Student: What is the target, and where is the site?

Tutor: It is D,D-heptose 1,7-bisphosphate phosphatase from Mycobacterium. The site is an alanine-rich helical surface with neighbouring loops and arginines. Structures and binding changes here are all computed, not measured.

Student: The target sequence is: MDLRNVRTVFLDRDGTINVKAAEGEYIRSPEELVLLPGAATAIAALNAAGLRTVLVTNQRWLSEPSSDSTYFVAIQDRLSQLLAAQGAHLDAAYHCPHAANSCDCRKPLGGMLIRAAVEHGFDVAESVMIGDSDADVQAGRAAGAMTVLLRAGGADNADFVVADLAAAVRLILA

The starting nanobody is: DVQLQESGGGLVQAGGSLRLSCAASGSWSDFNRMGWWRQAPGKEREFVARISRSGDTRLADSVKGRFTISIDSAENTLALQMNRLKPEDTAVYYCFAYRDGLYWGQGTQVTVSS

Predicted complex (target, then binder):
Amino acid sequence: MDLRNVRTVFLDRDGTINVKAAEGEYIRSPEELVLLPGAATAIAALNAAGLRTVLVTNQRWLSEPSSDSTYFVAIQDRLSQLLAAQGAHLDAAYHCPHAANSCDCRKPLGGMLIRAAVEHGFDVAESVMIGDSDADVQAGRAAGAMTVLLRAGGADNADFVVADLAAAVRLILA
Amino acid sequence: DVQLQESGGGLVQAGGSLRLSCAASGSWSDFNRMGWWRQAPGKEREFVARISRSGDTRLADSVKGRFTISIDSAENTLALQMNRLKPEDTAVYYCFAYRDGLYWGQGTQVTVSS
Repeated sequence: MDLRNVRTVFLDRDGTINVKAAEGEYIRSPEELVLLPGAATAIAALNAAGLRTVLVTNQRWLSEPSSDSTYFVAIQDRLSQLLAAQGAHLDAAYHCPHAANSCDCRKPLGGMLIRAAVEHGFDVAESVMIGDSDADVQAGRAAGAMTVLLRAGGADNADFVVADLAAAVRLILA
Repeated sequence: DVQLQESGGGLVQAGGSLRLSCAASGSWSDFNRMGWWRQAPGKEREFVARISRSGDTRLADSVKGRFTISIDSAENTLALQMNRLKPEDTAVYYCFAYRDGLYWGQGTQVTVSS
């Protein structure tokens, strides 16, 4: 497998770009969004090298009757602001707002990656999915992307395992 | 620690050519990816061209067939040859380099008159 031919990088949000909420919880307001160290500069390097960056994130809390999508918009605006402060941007963003078992887009399904490939006219086989969970790896595999898992050590079913987003980008741009 | 300096900008008539150069404080062979972005007045920066250590190139659609990116190993220079220039190519051109970190030059002005 050769990451040097990658043209598109799919990115998980929580636990990949920003600090993840506690288990069973969600980031529900822009004040809760805190970037992981090195994430913005890693994305800036992808941008500078001409690779397409596409966010793909599960946001099941948006299926709750009490949820307010204006908070999600504010979270995404804050993410863009934090990235831009370090010269980075995302070229596209996709999210799954659905309840469990009600769609084809929620990771570990590959629907968000496939939709991005169709809408932007690229070959998913020339892409990599980077995330911090098994669902991210499975979504990448289901769509036919290469996979990078962000984990401290250990073996996995991902094509590559590295410590953080900065390490993943060093591997991709090697 | 890495310093990049662009040169070769200036004023040129539409249809003309310019060659931009970027000098690095170290060897270009030590970098993994290098290339050019540009920023027109009132617009965001946009990708122009990138070359990898292996010599693989990629150009923006708006410049394909007109611009060529290369590295001159003997002169240790990253170059952007710009042919058939159009007024819409008017911008500040920035070189960049990536080696474990991302580095930018200060920019050089290119102005294409009609």

Numbering is sequential along each chain, not by an antibody scheme. I'll name mutations in the binder and their contacts on the target.

The first trial combines Arg33Gly, Phe96Met and Tyr98Ser. CDR1's Arg33 hydrogen-bonds to Ile172's backbone and touches Leu173. In CDR3, Phe96 covers Ala48 and Ala49, and Tyr98 meets Ala45 and Leu173.

Tutor: Computed binding goes down sharply, and no reliable pose emerges. Removing so much side-chain surface probably strips the interface, though no mutation can be singled out.

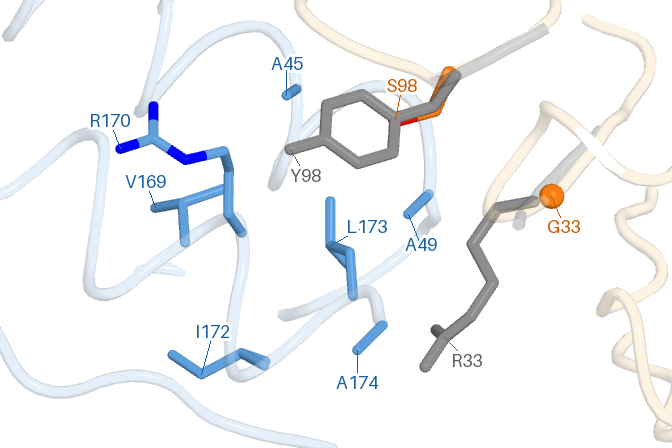
Tyr98Ser and Arg33Gly, overlaid on the earlier pose near target Ala45 and Leu173, with old side chains gray, new ones orange and target residues blue. Each close-up shows one of several predicted models, with close polar atoms joined by dashes; a bond that most other predictions lack is treated as absent in the text.

Student: What about Arg33Val alone, at that Ile172 and Leu173 contact?

Tutor: It scores far above the start and becomes the working design. Valine drops the hydrogen bond but keeps Leu173, probably suiting that nonpolar neighbour better than a long, charged chain. The pose shifts: binder Phe47 reaches Ala49, Ser52 bonds to Ala174 and Asp56 meets Arg4, while some contacts, including Asn32's with Ala174, disappear.

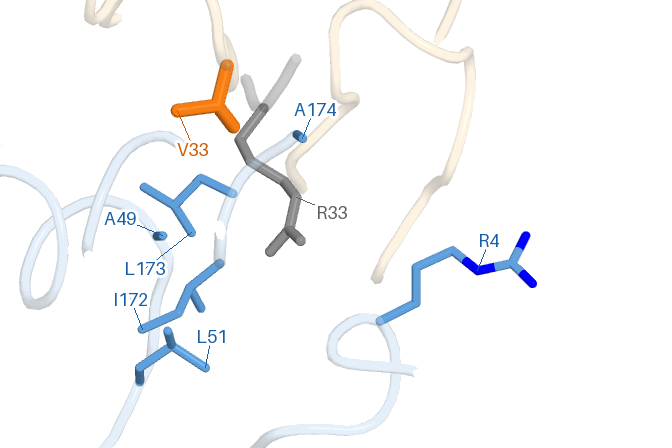
Arg33Val near target Ile172, Leu173 and Ala174.

Student: Next come Phe96Asn, Tyr98Phe and Arg99His. Phe96 rests on Ala48, Tyr98 on Ala45 and Arg170, and Arg99 grazes Arg170.

Tutor: The variant scores far below the working design, with no dependable placement. Polar asparagine may suit the alanine surface poorly, but the effects are entangled.

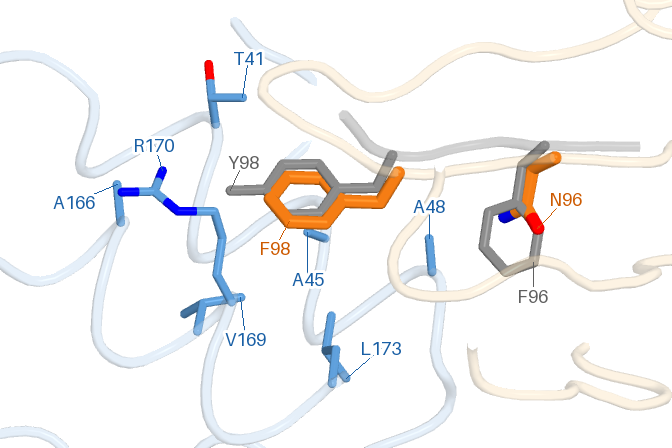
Tyr98Phe and Phe96Asn near target Ala45, Ala48 and Arg170.

Student: And Leu102Gly, where CDR3's leucine lies against Ala44 and Ala48?

Tutor: Computed binding goes down steeply, and the pose becomes uncertain. Glycine presumably leaves those methyl groups uncovered and loosens the loop.

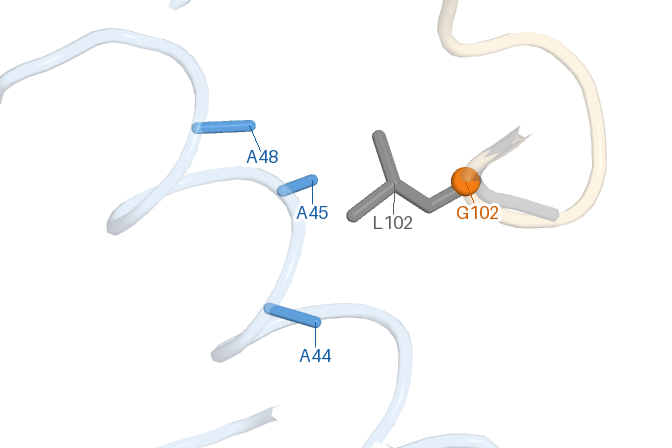
Leu102Gly, overlaid on the earlier pose beside target Ala44 and Ala48.

Student: How about Val33Ile, Asp56Ser and Arg99Asp? Val33 touches Leu173, CDR2's Asp56 forms a salt bridge with Arg4, and Arg99 skims Arg170.

Tutor: It scores about level, so the working design stays. Isoleucine keeps Leu173, while Ser56 and Asp99 only brush their arginines. The salt bridge seems dispensable, unless the effects cancel.

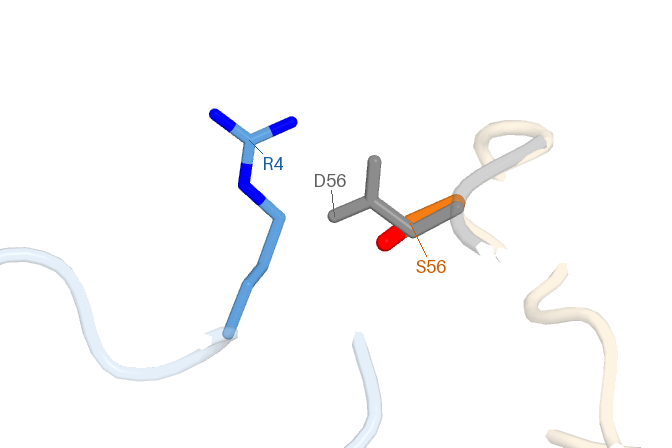
Asp56Ser beside target Arg4.

Student: What does Phe96Tyr do to the ring on Ala48?

Tutor: It sends computed binding a long way down. Tyrosine keeps the contact and hydrogen-bonds to Ala48's backbone, but binder Arg58 loses its bond to Val6's backbone. Accommodating the hydroxyl may cost more than the new bond returns.

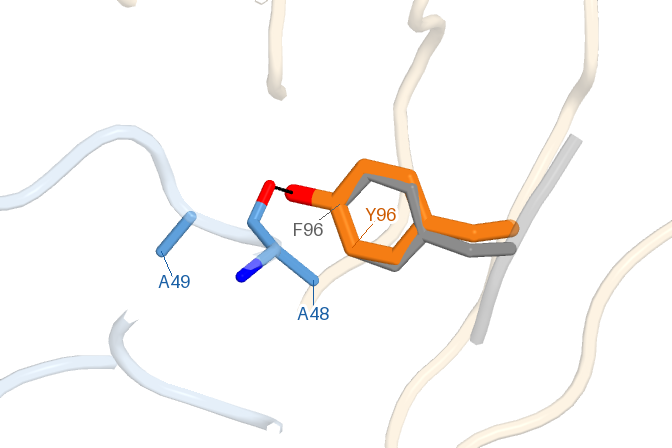
Phe96Tyr beside target Ala48 and Ala49.

Student: And Ser29Ala, at a CDR1 position without steady contact?

Tutor: Computed binding is essentially unchanged, and it isn't kept. Alanine makes no lasting contact either, which probably explains it.

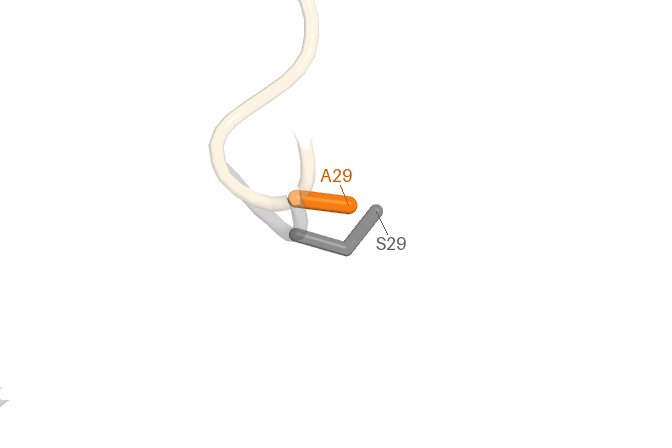
Ser29Ala, with no target residue close enough to draw.

Student: Tyr98 lies against Ala45 and Arg170. What about Tyr98Arg?

Tutor: That scores well below the working design and lacks a trustworthy pose. The ring's packing is probably missed, and a positive charge near Arg170 may add repulsion.

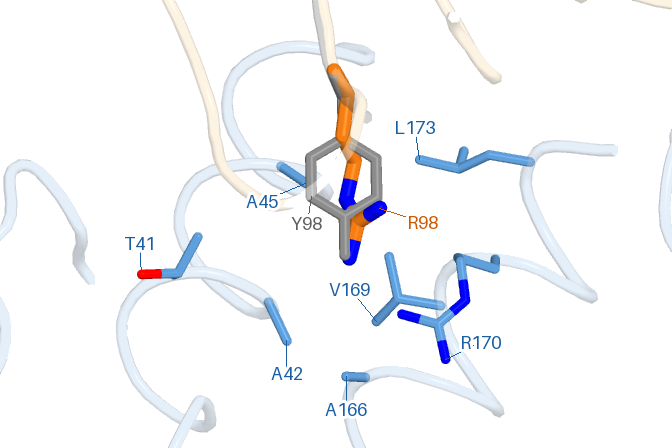
Tyr98Arg, overlaid on the earlier pose near target Ala45 and Arg170.

Student: And Tyr98Ser, at the same contacts?

Tutor: Computed binding goes down heavily. The nanobody docks differently, with serine hydrogen-bonding to target Arg115 and Glu119. Without the ring, the original site apparently no longer holds it.

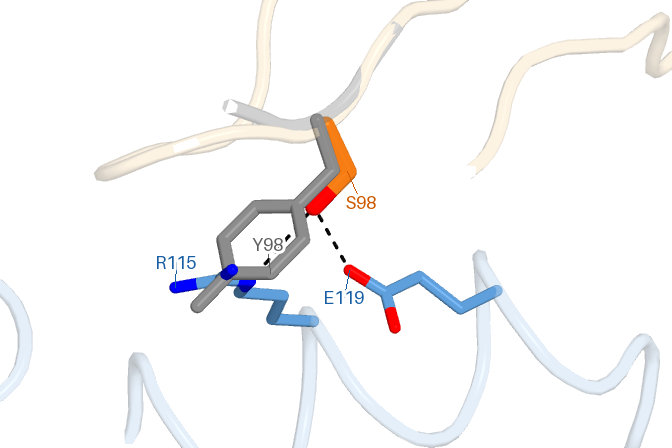
Tyr98Ser near target Arg115 and Glu119, with the old binder overlaid on the new pose.

Student: What if Tyr98Met faces Ala45 and Arg170?

Tutor: It also scores far below, with no convincing pose. A flexible nonpolar chain seems unable to replace tyrosine's broad, rigid face.

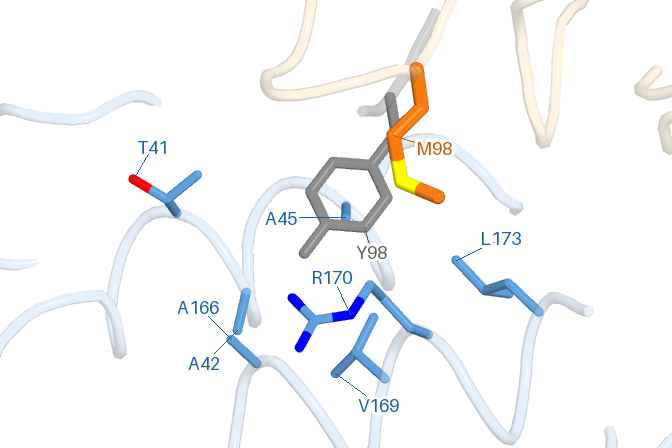
Tyr98Met near target Ala45 and Arg170.

Student: In CDR1, Asn32 touches Arg170. How does Asn32Tyr fare?

Tutor: Computed binding goes up, and this becomes the working design. Tyrosine meets the same arginine, plausibly offering more surface to its long chain and flat, charged tip.

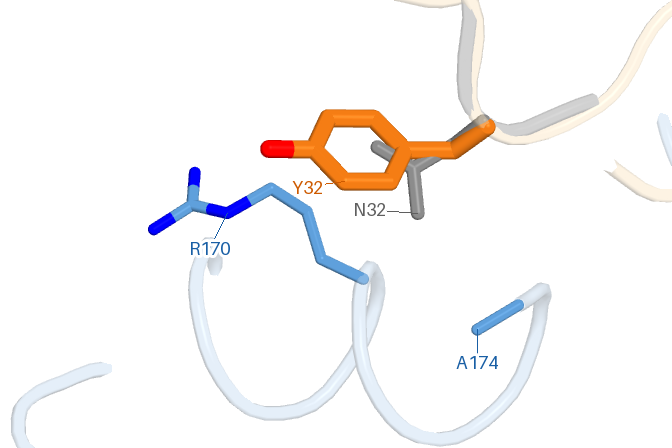
Asn32Tyr near target Arg170 and Ala174.

Student: Now Ser52Leu, Ser54Arg and Tyr98Ile. Both CDR2 serines hydrogen-bond to Ala174's backbone, and Tyr98 spans Ala45, Val169 and Arg170.

Tutor: Together they score far below the working design. Ile98 retains only Ala45, Leu52 just brushes Leu173, and Arg54 keeps the Ala174 bond but approaches positively charged Arg4. Binder Tyr32 gains Ala174, while Asp56 and Arg58 lose Arg4 and Trp104 loses Ala48. Lost packing and repulsion could both contribute.

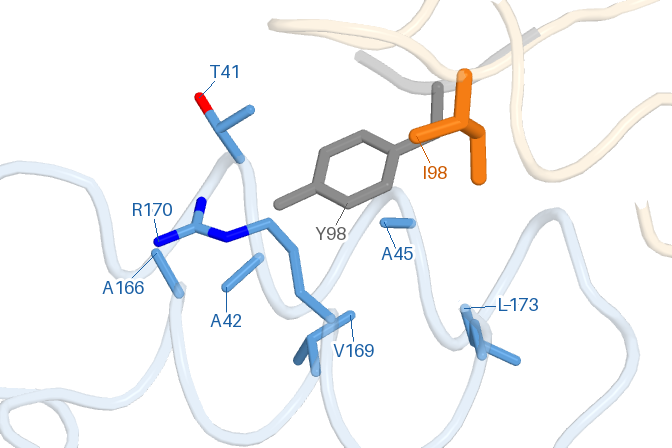
Tyr98Ile near target Ala45, Val169 and Arg170.

Student: What of Tyr32Arg, Arg50Lys and Tyr98Asp? Tyr32 meets Arg170, CDR2's Arg50 touches Ala49 and bonds to its backbone, and Tyr98 covers Ala45, Val169 and Arg170.

Tutor: Computed binding goes far down, leaving no credible pose. Swapping both rings for charges is a likely cause, and lysine may not reproduce arginine's hydrogen bonding.

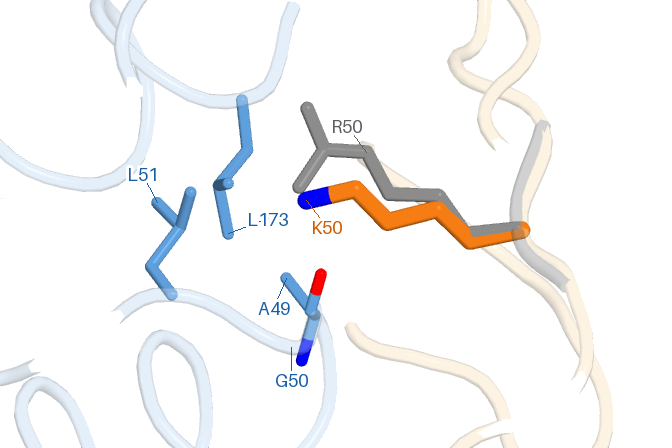
Arg50Lys, overlaid on the earlier pose near target Ala49 and Gly50.

Student: Then Ser54Leu, Phe96Leu and Leu102Phe? Ser54 bonds to Ala174, Phe96 touches Ala48, and Leu102 touches Ala44 and Ala48.

Tutor: These score far below the working design, and the placement is unresolved. Leu54 lacks the bonding hydroxyl, and exchanging ring and branched chain may spoil the helix fit.

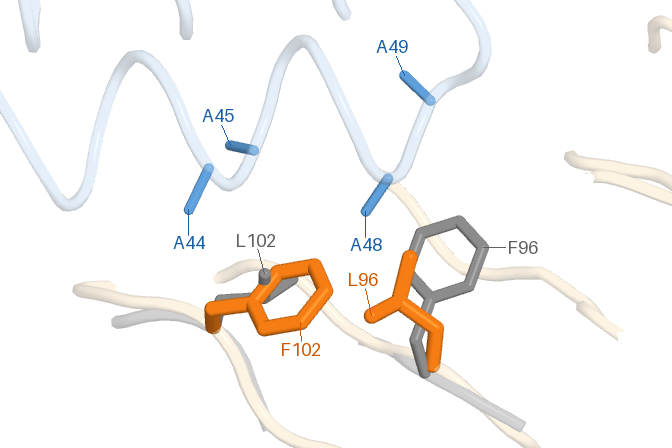
Leu102Phe and Phe96Leu, overlaid on the earlier pose near target Ala44 and Ala48.

Student: And Leu102Met alone, against Ala44 and Ala48?

Tutor: Down goes computed binding, by a wide margin. Methionine keeps both alanines and adds Ala45, so the contacts don't explain it. Leucine's branched shape may matter.

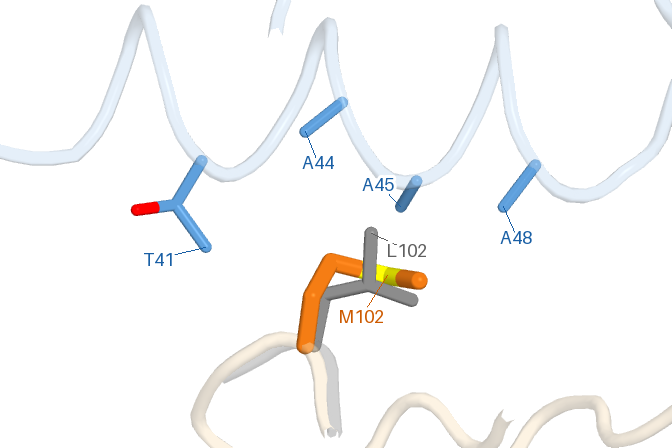
Leu102Met beside target Ala44, Ala45 and Ala48.

Student: What about Ser52Gly, Asp56Phe and Gly101Asp? Ser52 bonds to Ala174, Asp56 leans on Arg4, and CDR3's Gly101 grazes Thr41.

Tutor: This scores above the working design and replaces it. Phe56 lies against Arg4, Gly52 skims Leu173 and Ala174, and Asp101 hardly meets Thr41. Binder Arg53 now reaches Ala174. The ring may suit the arginine, and glycine may make room, but neither effect is isolated.

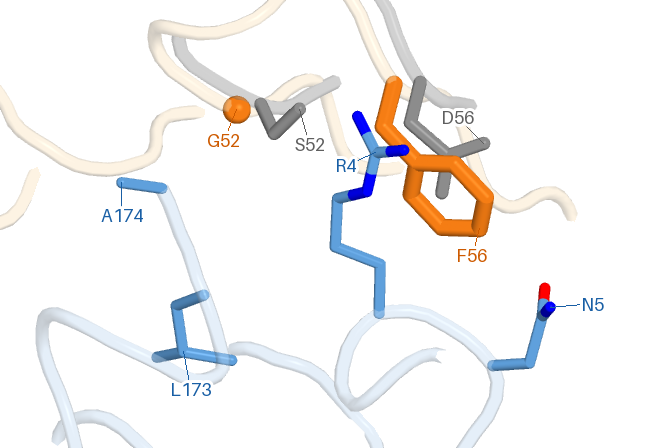
Ser52Gly and Asp56Phe near target Arg4, Leu173 and Ala174.

Student: And Arg50Phe, Arg58Tyr and Tyr98Met? Arg50 bonds to Ala49's backbone, and Tyr98 touches Ala45. CDR2's Arg58 bonds to the backbones of Arg4, Asn5 and Val6, despite lying against like-charged Arg7.

Tutor: Computed binding goes down greatly, without a reliable pose. Losing the arginines' hydrogen bonds may hurt, but Tyr98Met was already damaging alone.

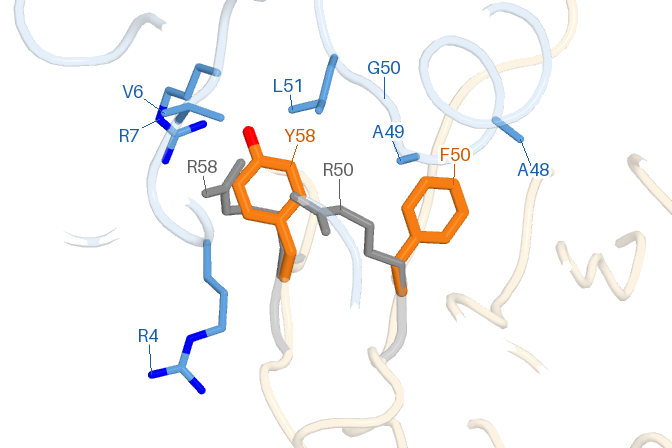
Arg58Tyr and Arg50Phe, overlaid on the earlier pose near target Arg4, Val6, Arg7 and Ala49.

Student: Which design comes out best?

Tutor: The one carrying Asn32Tyr, Arg33Val, Ser52Gly, Asp56Phe and Gly101Asp. It scores far above the start, with a confidently predicted interface. Its sequence is: DVQLQESGGGLVQAGGSLRLSCAASGSWSDFYVMGWWRQAPGKEREFVARIGRSGFTRLADSVKGRFTISIDSAENTLALQMNRLKPEDTAVYYCFAYRDDLYWGQGTQVTVSS

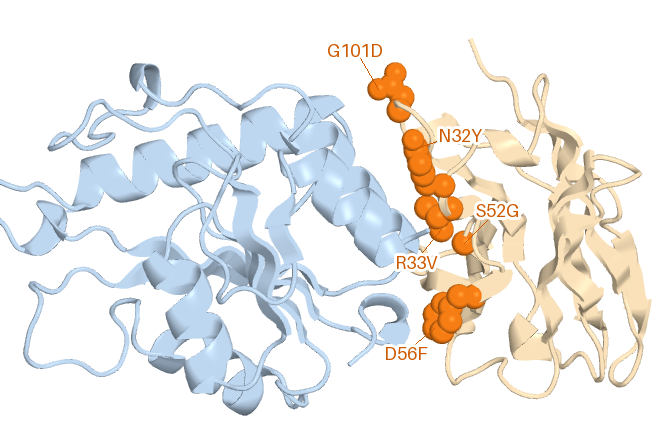
The final complex, target pale blue and binder pale orange, with side chains differing from the start as orange spheres.

Student: So what does this target want from a binder?

Tutor: The predictions favor closely fitted hydrophobic cover for target Ala44, Ala45 and Ala48: binder Phe96, Tyr98 and Leu102, joined at Ala48 by framework Trp37 and Trp104. They favor compact, nonpolar Val33 against Leu173 and aromatic Tyr32 against Arg170. Phe56 on Arg4 fits that pattern, though it arrived with other mutations.

Binder Arg50, Ser54 and Arg58 supply hydrogen bonds to the target's backbone and look worth keeping, although none was varied alone. The predictions argue against shrinking or charging Tyr98, and against even mild changes to Phe96 or Leu102, where an added contact still came with weaker computed binding.